Fitting an antibody to a cold-shock domain

A site that mixes exposed aromatic rings with lysines and polar loops poses a chemical problem: a binder must cover the rings while compensating the polar groups for any water it displaces. Here the site belongs to a CSD (cold-shock domain) containing protein, and the binder is an antibody Fv. All structures and binding outcomes below are computed rather than measured.

Target: MPRGTVKWFNENKGFGFIQQEDGPDVFAHFSEISGEGFKTLAEGDEVEFDIVEGDKGPKATNVVKVG

Starting antibody: VH: QVQLVQSGAEVKKPGASVKVSCKAFGYTSTYFYLHWVRQAPGQGLEWVGWITPDTGTTNYAQKFQGRVTMTRDTSISTAYMELSRLRSDDTAVYYCARDDLLNEENIIWGQGTMVTVSS VL: DIQMTQSPSSVSASVGDRVTIACRASESVGDDLNWYQQRPGKAPQLLIYAASNLPSGVPSRFSGSGSGTDFTLTINSLQPEDFATYYCQQDSVRGSTFGGGTKLEIK

Here is the predicted structure of the unmutated complex.
């Protein structure tokens, strides 16, 4: 699974971006983060995820915090 | 420019259900919340809930939990709000509003749908 | 739920006047507060987002200020088209709450 570092996440809007080592930033919506309720991420979190092509670039699915 | 067009006015009896549609025209993305907001005659705005068109995830105001269902059909760019077990105090104009995740100033409202509940 | 208390409920003013409308949240909402203008028979229109940001196309006589629990909408030099009802809105992914509205009427 691709790995990345959370670049930023807006808890109020429920979305953010994951920075990849090689490649564009990946859109992440809270509904794709594993867990219950209104899941959040923090800047600097290490995550694993799948990438799908969205209409405005790559977006993450099955997002899991690692470490 | 996105435009939201809602279905026409409805007259319903107490106990019935109503389903209002909201169709998007123009360029649309899947990166938005579609809100439903109602306004009873002479009253203020009341948030009903939102749906994400991408995943179909919903969030309903507590007052409507158990009576409202929000759905969408992405193939025709249309969202729906169904309200069941209607009462006279559900009489209101129901608006859909598109809240763009990537551009906070880009909030588009439909024209509203009058739902009248009377015997 | 967060409660939004708007004051005054109505105000009577003349073209050219300055008007200030207040909105108070029952708990801190940071700057996650919008203002809407609604003309009779029309859908609401976004006037201010994130407490103080003016959308493209909204006249500069409108301004918003505040953060946390206390917010203010100011309208400088009222124009005939500004006579409408104004709503504040706390908005988040967890839910949204509108204030009760302020009706701005011609004196």
């Amino acid at each position: 699974m691709p790995r990345g570092t959370v670049k930023w996440f807006n808890e109020n809007k429920g979305f953010g971006f994951i920075q990849q080592e090689d490649g564009p930033d990946v859109f992440a919506h809270f509904s794709e983060i594993s867990g219950e309720g209104f899941k959040t991420l923090a800047e600097g979190d290490e995550v694993e995820f799948d990438i799908v092509e969205g209409d405005k670039g790559p977006k993450a699915t099955n997002v899991v915090k690692v470490g | 420019q996105v435009q939201l067009v809602q279905s026409g006015a409805e007259v319903k009896k107490p106990g019935a259900s109503v389903k209002v549609s909201c169709k998007a025209f123009g360029y649309t993305s899947t990166y938005f919340y579609l809100h439903w907001v109602r306004q009873a005659p002479g009253q203020g705005l009341e948030w009903v809930g939102w749906i994400t068109p991408d995943t179909g995830t919903t969030n309903y105001a507590q007052k409507f939990q158990g009576r409202v269902t929000m759905t969408r059909d992405t193939s025709i760019s249309t969202a729906y709000m169904e309200l069941s077990r209607l009462r006279s105090d559900d009489t209101a104009v129901y608006y859909c509003a598109r809240d763009d995740l990537l551009n906070e100033e880009n909030i588009i409202w439909g024209q509203g749908t009058m739902v009248t509940v009377s015997s | 739920d967060i409660q939004m208390t708007q004051s005054p409920s109505s105000v009577s003013a003349s073209v050219g006047d300055r008007v200030t409308i207040a909105c108070r949240a029952s708990e801190s909402v940071g700057d996650d507060l919008n203002w809407y203008q609604q003309r009779p028979g029309k859908a609401p229109q976004l006037l201010i987002y994130a407490a103080s940001n003016l959308p493209s196309g909204v006249p500069s006589r409108f301004s918003g200020s505040g953060s946390g629990t206390d917010f203010t909408l100011t309208i400088n030099s009222l124009q005939p088209e500004d006579f409408a009802t104004y709503y504040c809105q706390q908005d988040s992914v967890r839910g949204s709450t509108f204030g009760g509205g302020t009706k701005l009427e011609i004196k």

Numbering runs sequentially along each chain, not by an antibody scheme. Heavy and light denote antibody residues, and the parent sequence is the best design so far.

What is the predicted net effect on binding of light Arg94Asp?

Result: A large net loss. Light Arg94, in CDR-L3, rests against target Phe38, whereas the variant has no reliably modelled pose. A short carboxylate is probably a poor substitute for arginine's long, flat-tipped side chain beside a ring.

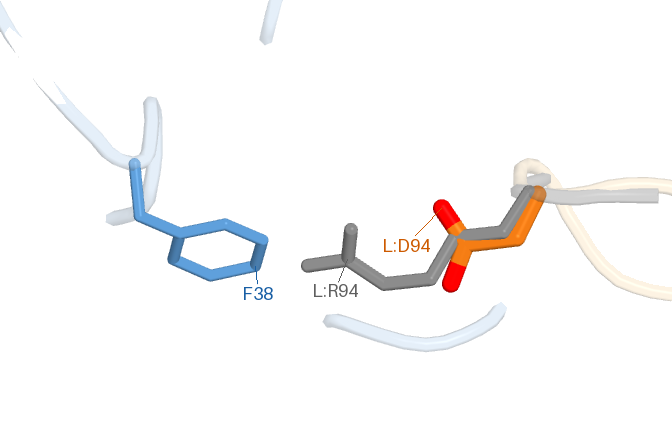
Light Arg94Asp beside target Phe38, with the old side chain gray, the new one orange and the target blue. Each close-up shows one of several predicted models, with close polar atoms joined by dashes; some don't hold up in repeat predictions, and the text doesn't count them.

How should heavy Asp54Gln/Leu101Trp rank against the parent sequence in predicted binding?

Result: Below it. Heavy residue 54, in CDR-H2, trades its salt bridge with target Lys59 for simple contact and a hydrogen bond to target Glu32. In CDR-H3, tryptophan keeps leucine's contacts with target Phe15 and Phe27 and adds His29. The lost charge pair or the added bulk could be responsible.

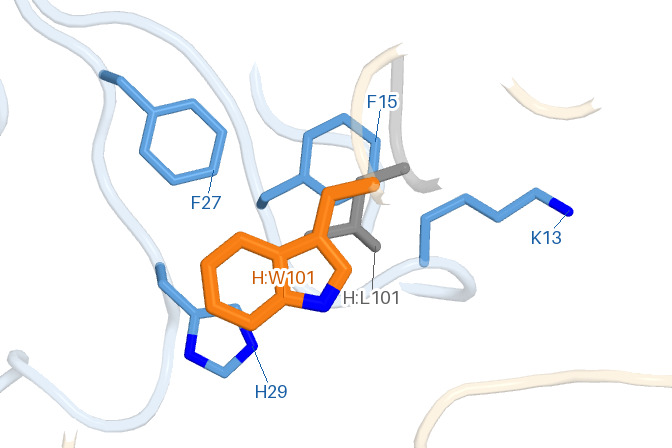
Heavy Leu101Trp with target Phe15, Phe27 and His29.

Is heavy Leu101Thr/light Val93Leu expected to give the target a stronger partner?

Result: No, a weaker one. The smaller, polar threonine touches target Phe15 but no longer Phe27. Light Leu93 retains valine's contacts and adds target Gly14. Heavy Asp54 also loses its salt bridge to target Lys59, which may contribute.

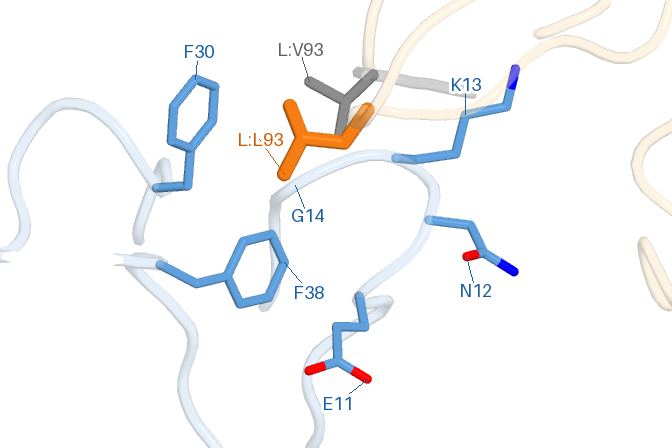
Light Val93Leu with target Asn12, Gly14, Phe30 and Phe38.

Is predicted binding increased, decreased or unchanged by heavy Thr57Ser/light Arg94Ile?

Result: Greatly decreased. In the parent sequence, heavy Thr57 meets target Ser31 and light Arg94 meets target Phe38. Both replacements are smaller, but without a trustworthy pose the cause stays open.

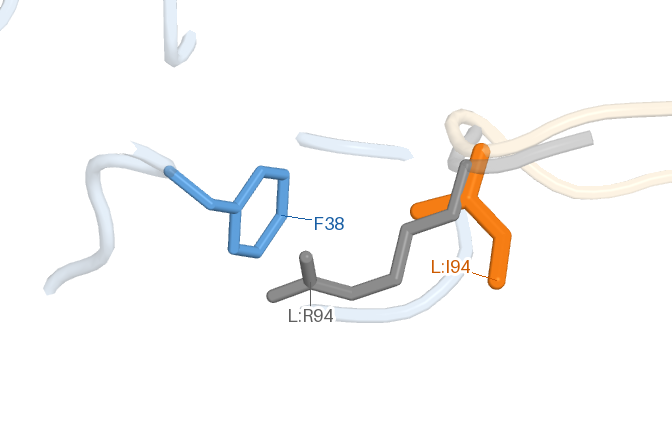
Light Arg94Ile beside target Phe38.

What net effect on modelled binding follows from heavy Ser29Asn with light Asp91Gln/Val93Ala/Arg94Ile?

Result: A net loss. Heavy Asn29 still touches target Lys56. In CDR-L3, residue 91 loses its backbone hydrogen bond to target Asn12, while Ala93 keeps its own but shifts its packing from target Asn12 to Lys13. Light Ile94 reaches target Phe38, so isoleucine here does not always prevent a modelled complex.

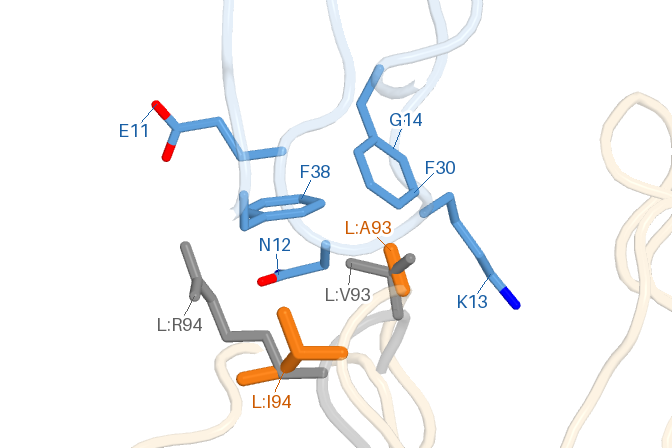
Light Val93Ala/Arg94Ile with target Asn12, Lys13, Phe30 and Phe38.

Where does heavy Tyr33Thr rank against the parent sequence in computed binding?

Result: Below it. This CDR-H1 tyrosine lies against target His29 and hydrogen-bonds to both that residue and the target Lys13 backbone. Threonine only grazes the histidine. It has a hydroxyl too, but apparently lacks the reach, and new contacts elsewhere do not compensate.

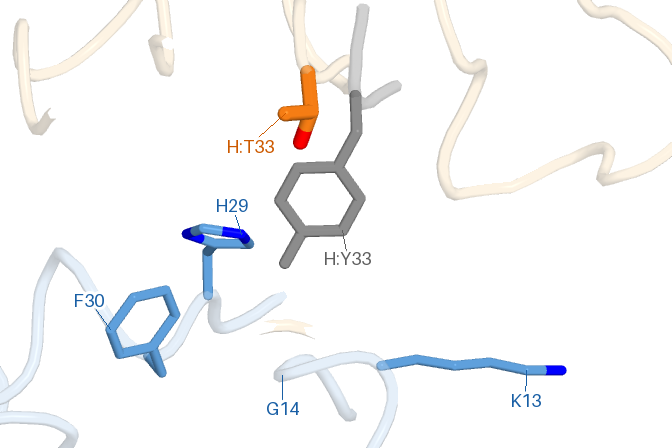
Heavy Tyr33Thr with target Lys13 and His29.

Does heavy Asn59Val/light Asp32Tyr make a stronger predicted partner?

Result: No, a roughly equivalent one, so the starting antibody remains the parent sequence. Valine preserves the contact with target Phe38. Tyrosine, in CDR-L1, stays against target Asn12 but gives up aspartate's hydrogen bond. The edits may each be neutral, or they may cancel.

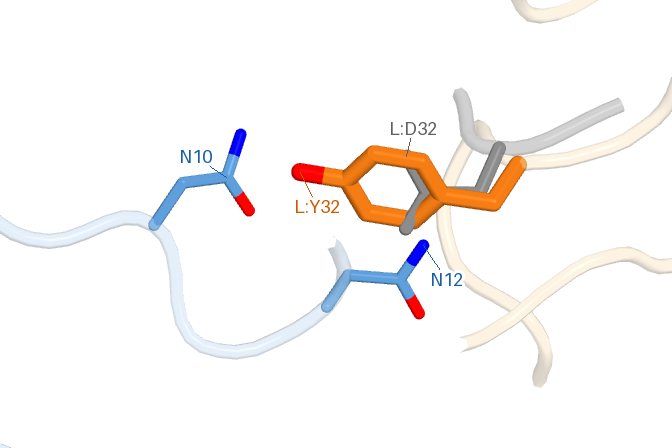
Light Asp32Tyr with target Asn10 and Asn12.

Does heavy Ser29Asp/light Arg94Asn leave modelled binding increased, decreased or unchanged?

Result: Decreased. Heavy residue 29 shifts from target Lys56 to Asp55, bringing like charges together, and light Asn94 scarcely reaches target Phe38. Either could hurt, as could heavy Tyr33's lost packing against target His29.

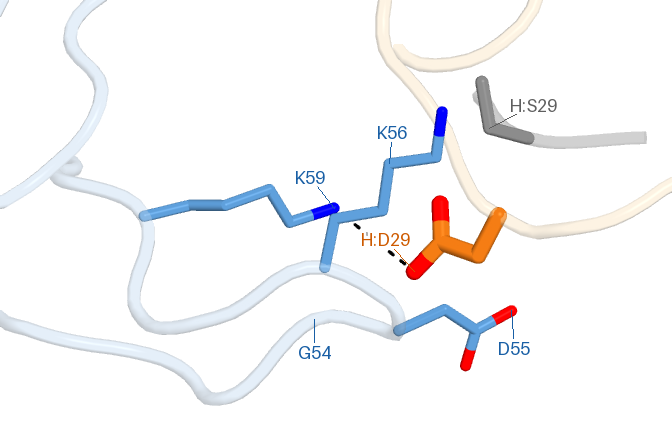
Heavy Ser29Asp with target Asp55, Lys56 and Lys59.

What is the expected net effect on binding of heavy Tyr33Gln/Leu102Ile with light Asp32Leu/Val93His?

Result: A large net loss. The original heavy residues engage target Lys13, His29, Phe15 and Phe17, and the light ones target Asn12, Phe30 and Phe38. No dependable pose emerges, and the loss cannot be assigned to one edit.

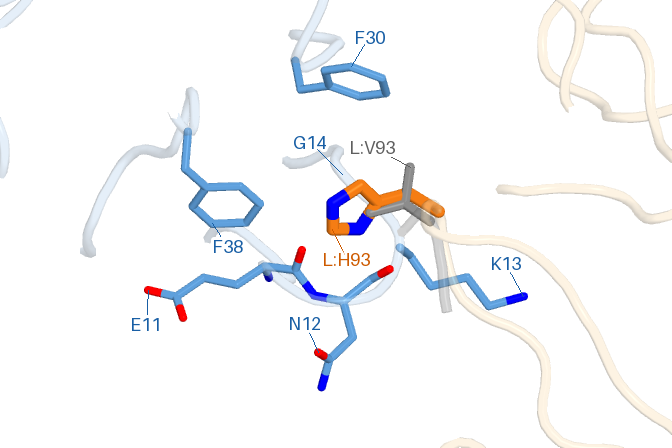
Light Val93His with target Asn12, Phe30 and Phe38.

How does light Asp32Asn/Ser92Asp rank against the parent sequence in predicted binding?

Result: Above it, and both edits carry forward. Light Asn32 keeps the hydrogen bond to target Asn12. Light Asp92 adds another and presses against that asparagine, which serine only brushes. Heavy Glu104 also gains a salt bridge to target Lys13. Fuller hydrogen bonding around the target's amide plausibly helps, though neither edit is tested alone.

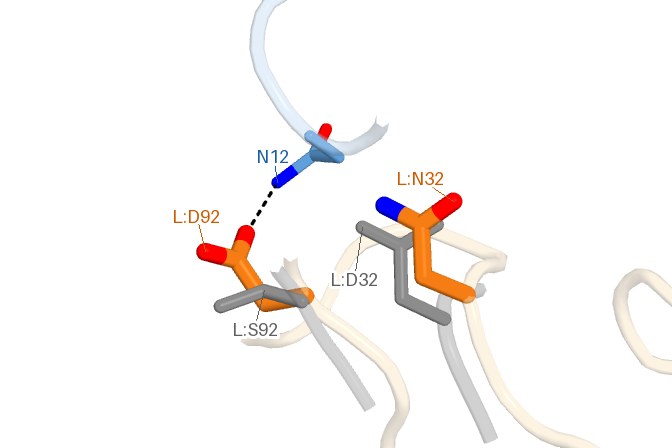
Light Asp32Asn/Ser92Asp around target Asn12.

Is heavy Thr52Leu predicted to give the target a stronger partner?

Result: Yes, and it joins the parent sequence. This CDR-H2 threonine hardly reaches target His29, while the longer leucine settles against it, probably supplying useful nonpolar cover for the ring. Elsewhere, light Asp91 replaces heavy Glu104 in pairing with target Lys13, and CDR-H1 loses contacts with target Asp55 and Lys59.

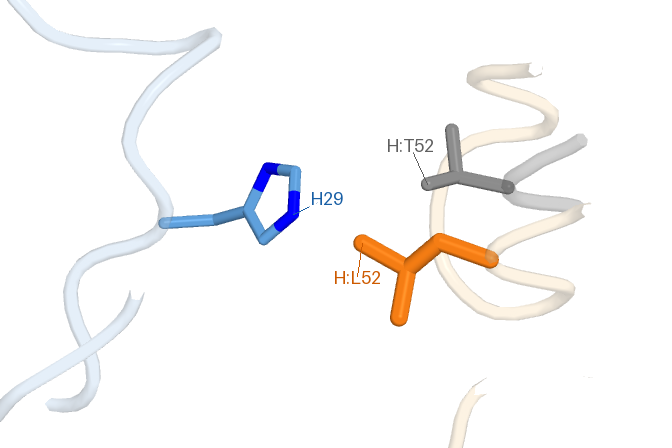
Heavy Thr52Leu beside target His29.

Is computed binding increased, decreased or unchanged by heavy Tyr33Asp/Leu52Pro?

Result: Sharply decreased. Both edits remove side chains that cover target His29, and proline may also distort CDR-H2. This is inference, since the variant cannot be placed with confidence.

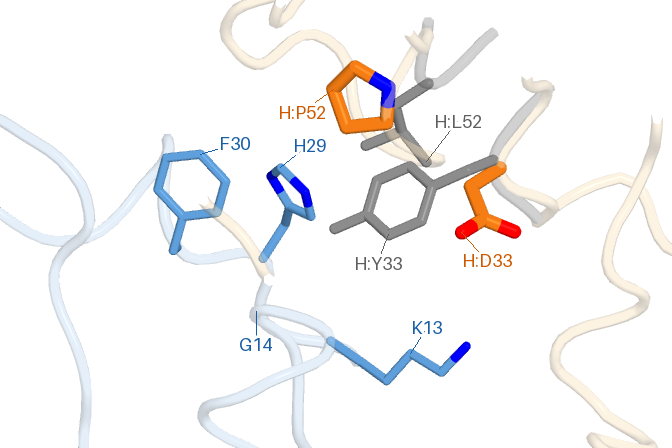
Heavy Tyr33Asp/Leu52Pro laid onto the parent sequence's pose, with target Lys13 and His29.

What net effect does heavy Leu52Asp have on predicted binding?

Result: A large net loss. Aspartate abandons target His29 for a salt bridge with target Lys59. Heavy Leu102 also loses target Phe17, and light Asp92 its hydrogen bond to target Asn12. The new charge pair seems a poor exchange for these contacts.

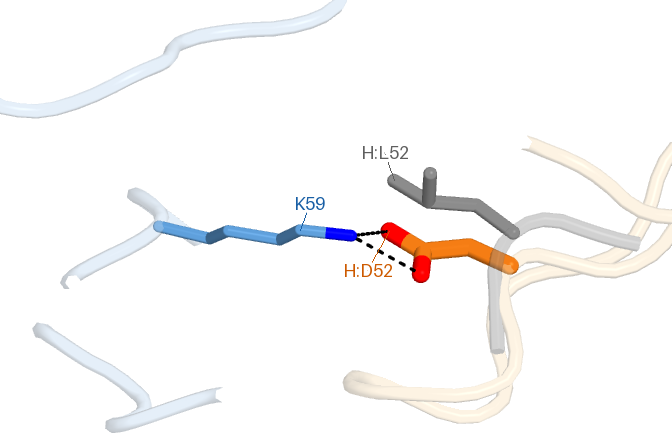
Heavy Leu52Asp near target Lys59, with the old binder laid onto the new pose.

Where does heavy Thr57Val/Asp99Glu with light Ser52Thr/Asp91Leu rank in modelled binding?

Result: Above the parent sequence, and all four edits carry forward. Heavy Val57 sits against target Ser31, which threonine by now only skims, and heavy Glu99 keeps the salt bridge to target Lys13. Light Leu91 gives up aspartate's bridge to that lysine, light residue 52 has no steady target contact before or after, and heavy Leu101 loses target Phe27. Valine's closer fit or glutamate's longer reach may help, but the contacts do not settle it.

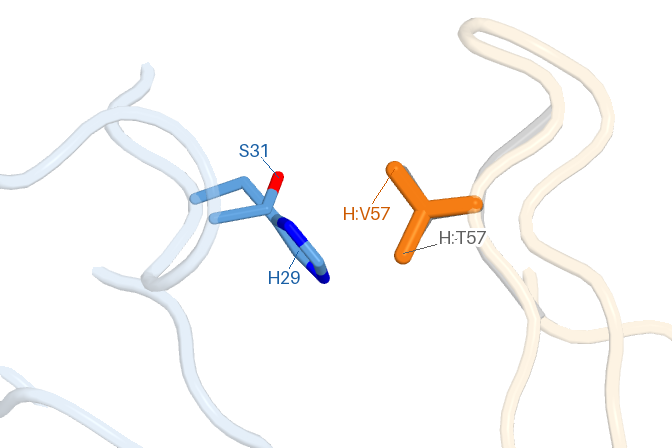
Heavy Thr57Val with target His29 and Ser31.

Is heavy Leu102Phe/Asn106Lys expected to make a stronger partner?

Result: No, a roughly equivalent one, and neither edit is kept. Phenylalanine retains target Phe15 and Phe17 and adds Phe27, while heavy residue 106 still has no steady target contact. Heavy Thr30 and Leu101 also regain contacts, so more contact need not mean better predicted binding.

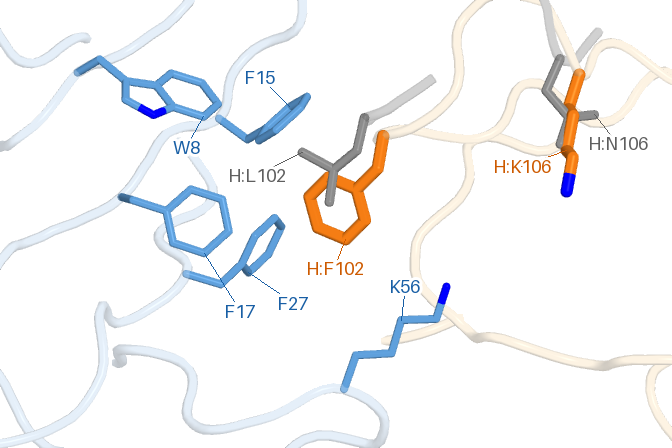
Heavy Leu102Phe/Asn106Lys with target Phe15, Phe17 and Phe27.

The best design overall carries heavy Thr52Leu/Thr57Val/Asp99Glu and light Asp32Asn/Ser52Thr/Asp91Leu/Ser92Asp. Its predicted binding ranks far above the start, and its interface is modelled with confidence.

Final antibody: VH: QVQLVQSGAEVKKPGASVKVSCKAFGYTSTYFYLHWVRQAPGQGLEWVGWILPDTGVTNYAQKFQGRVTMTRDTSISTAYMELSRLRSDDTAVYYCAREDLLNEENIIWGQGTMVTVSS VL: DIQMTQSPSSVSASVGDRVTIACRASESVGDNLNWYQQRPGKAPQLLIYAATNLPSGVPSRFSGSGSGTDFTLTINSLQPEDFATYYCQQLDVRGSTFGGGTKLEIK

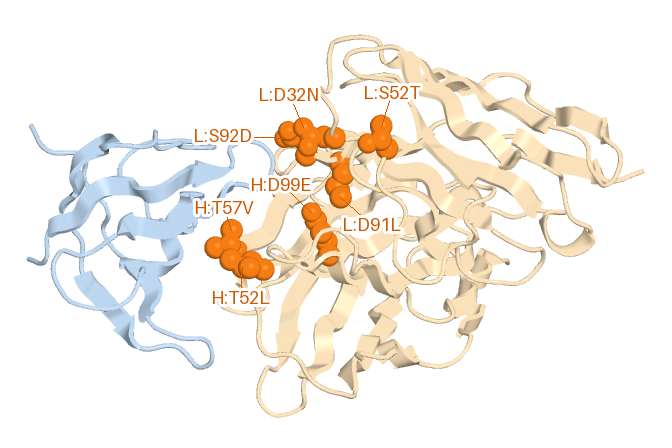
The final complex, with the target pale blue, the antibody pale orange and changed side chains as orange spheres.

What does this target want from a binder? The predictions favor aromatic or aliphatic cover for its rings: heavy Tyr33 and Leu52 at target His29, heavy Leu101 and Leu102 over the target Phe15 and Phe17 patch, and light Val93 at target Phe30 and Phe38, with the long light Arg94 alongside. Heavy Tyr31 and Trp50 cover target Phe27 and Phe30, though neither is varied.

They also favor matched polar partners: light Asn32, Asp92 and the Val93 backbone around target Asn12, heavy Glu99 and Glu104 at target Lys13, and heavy Asp54 at target Lys59. The clearest things to avoid are a short side chain at heavy 33 and aspartate at heavy 52 or light 94. Every variant that replaces heavy Tyr33 or light Arg94 is predicted to bind less well.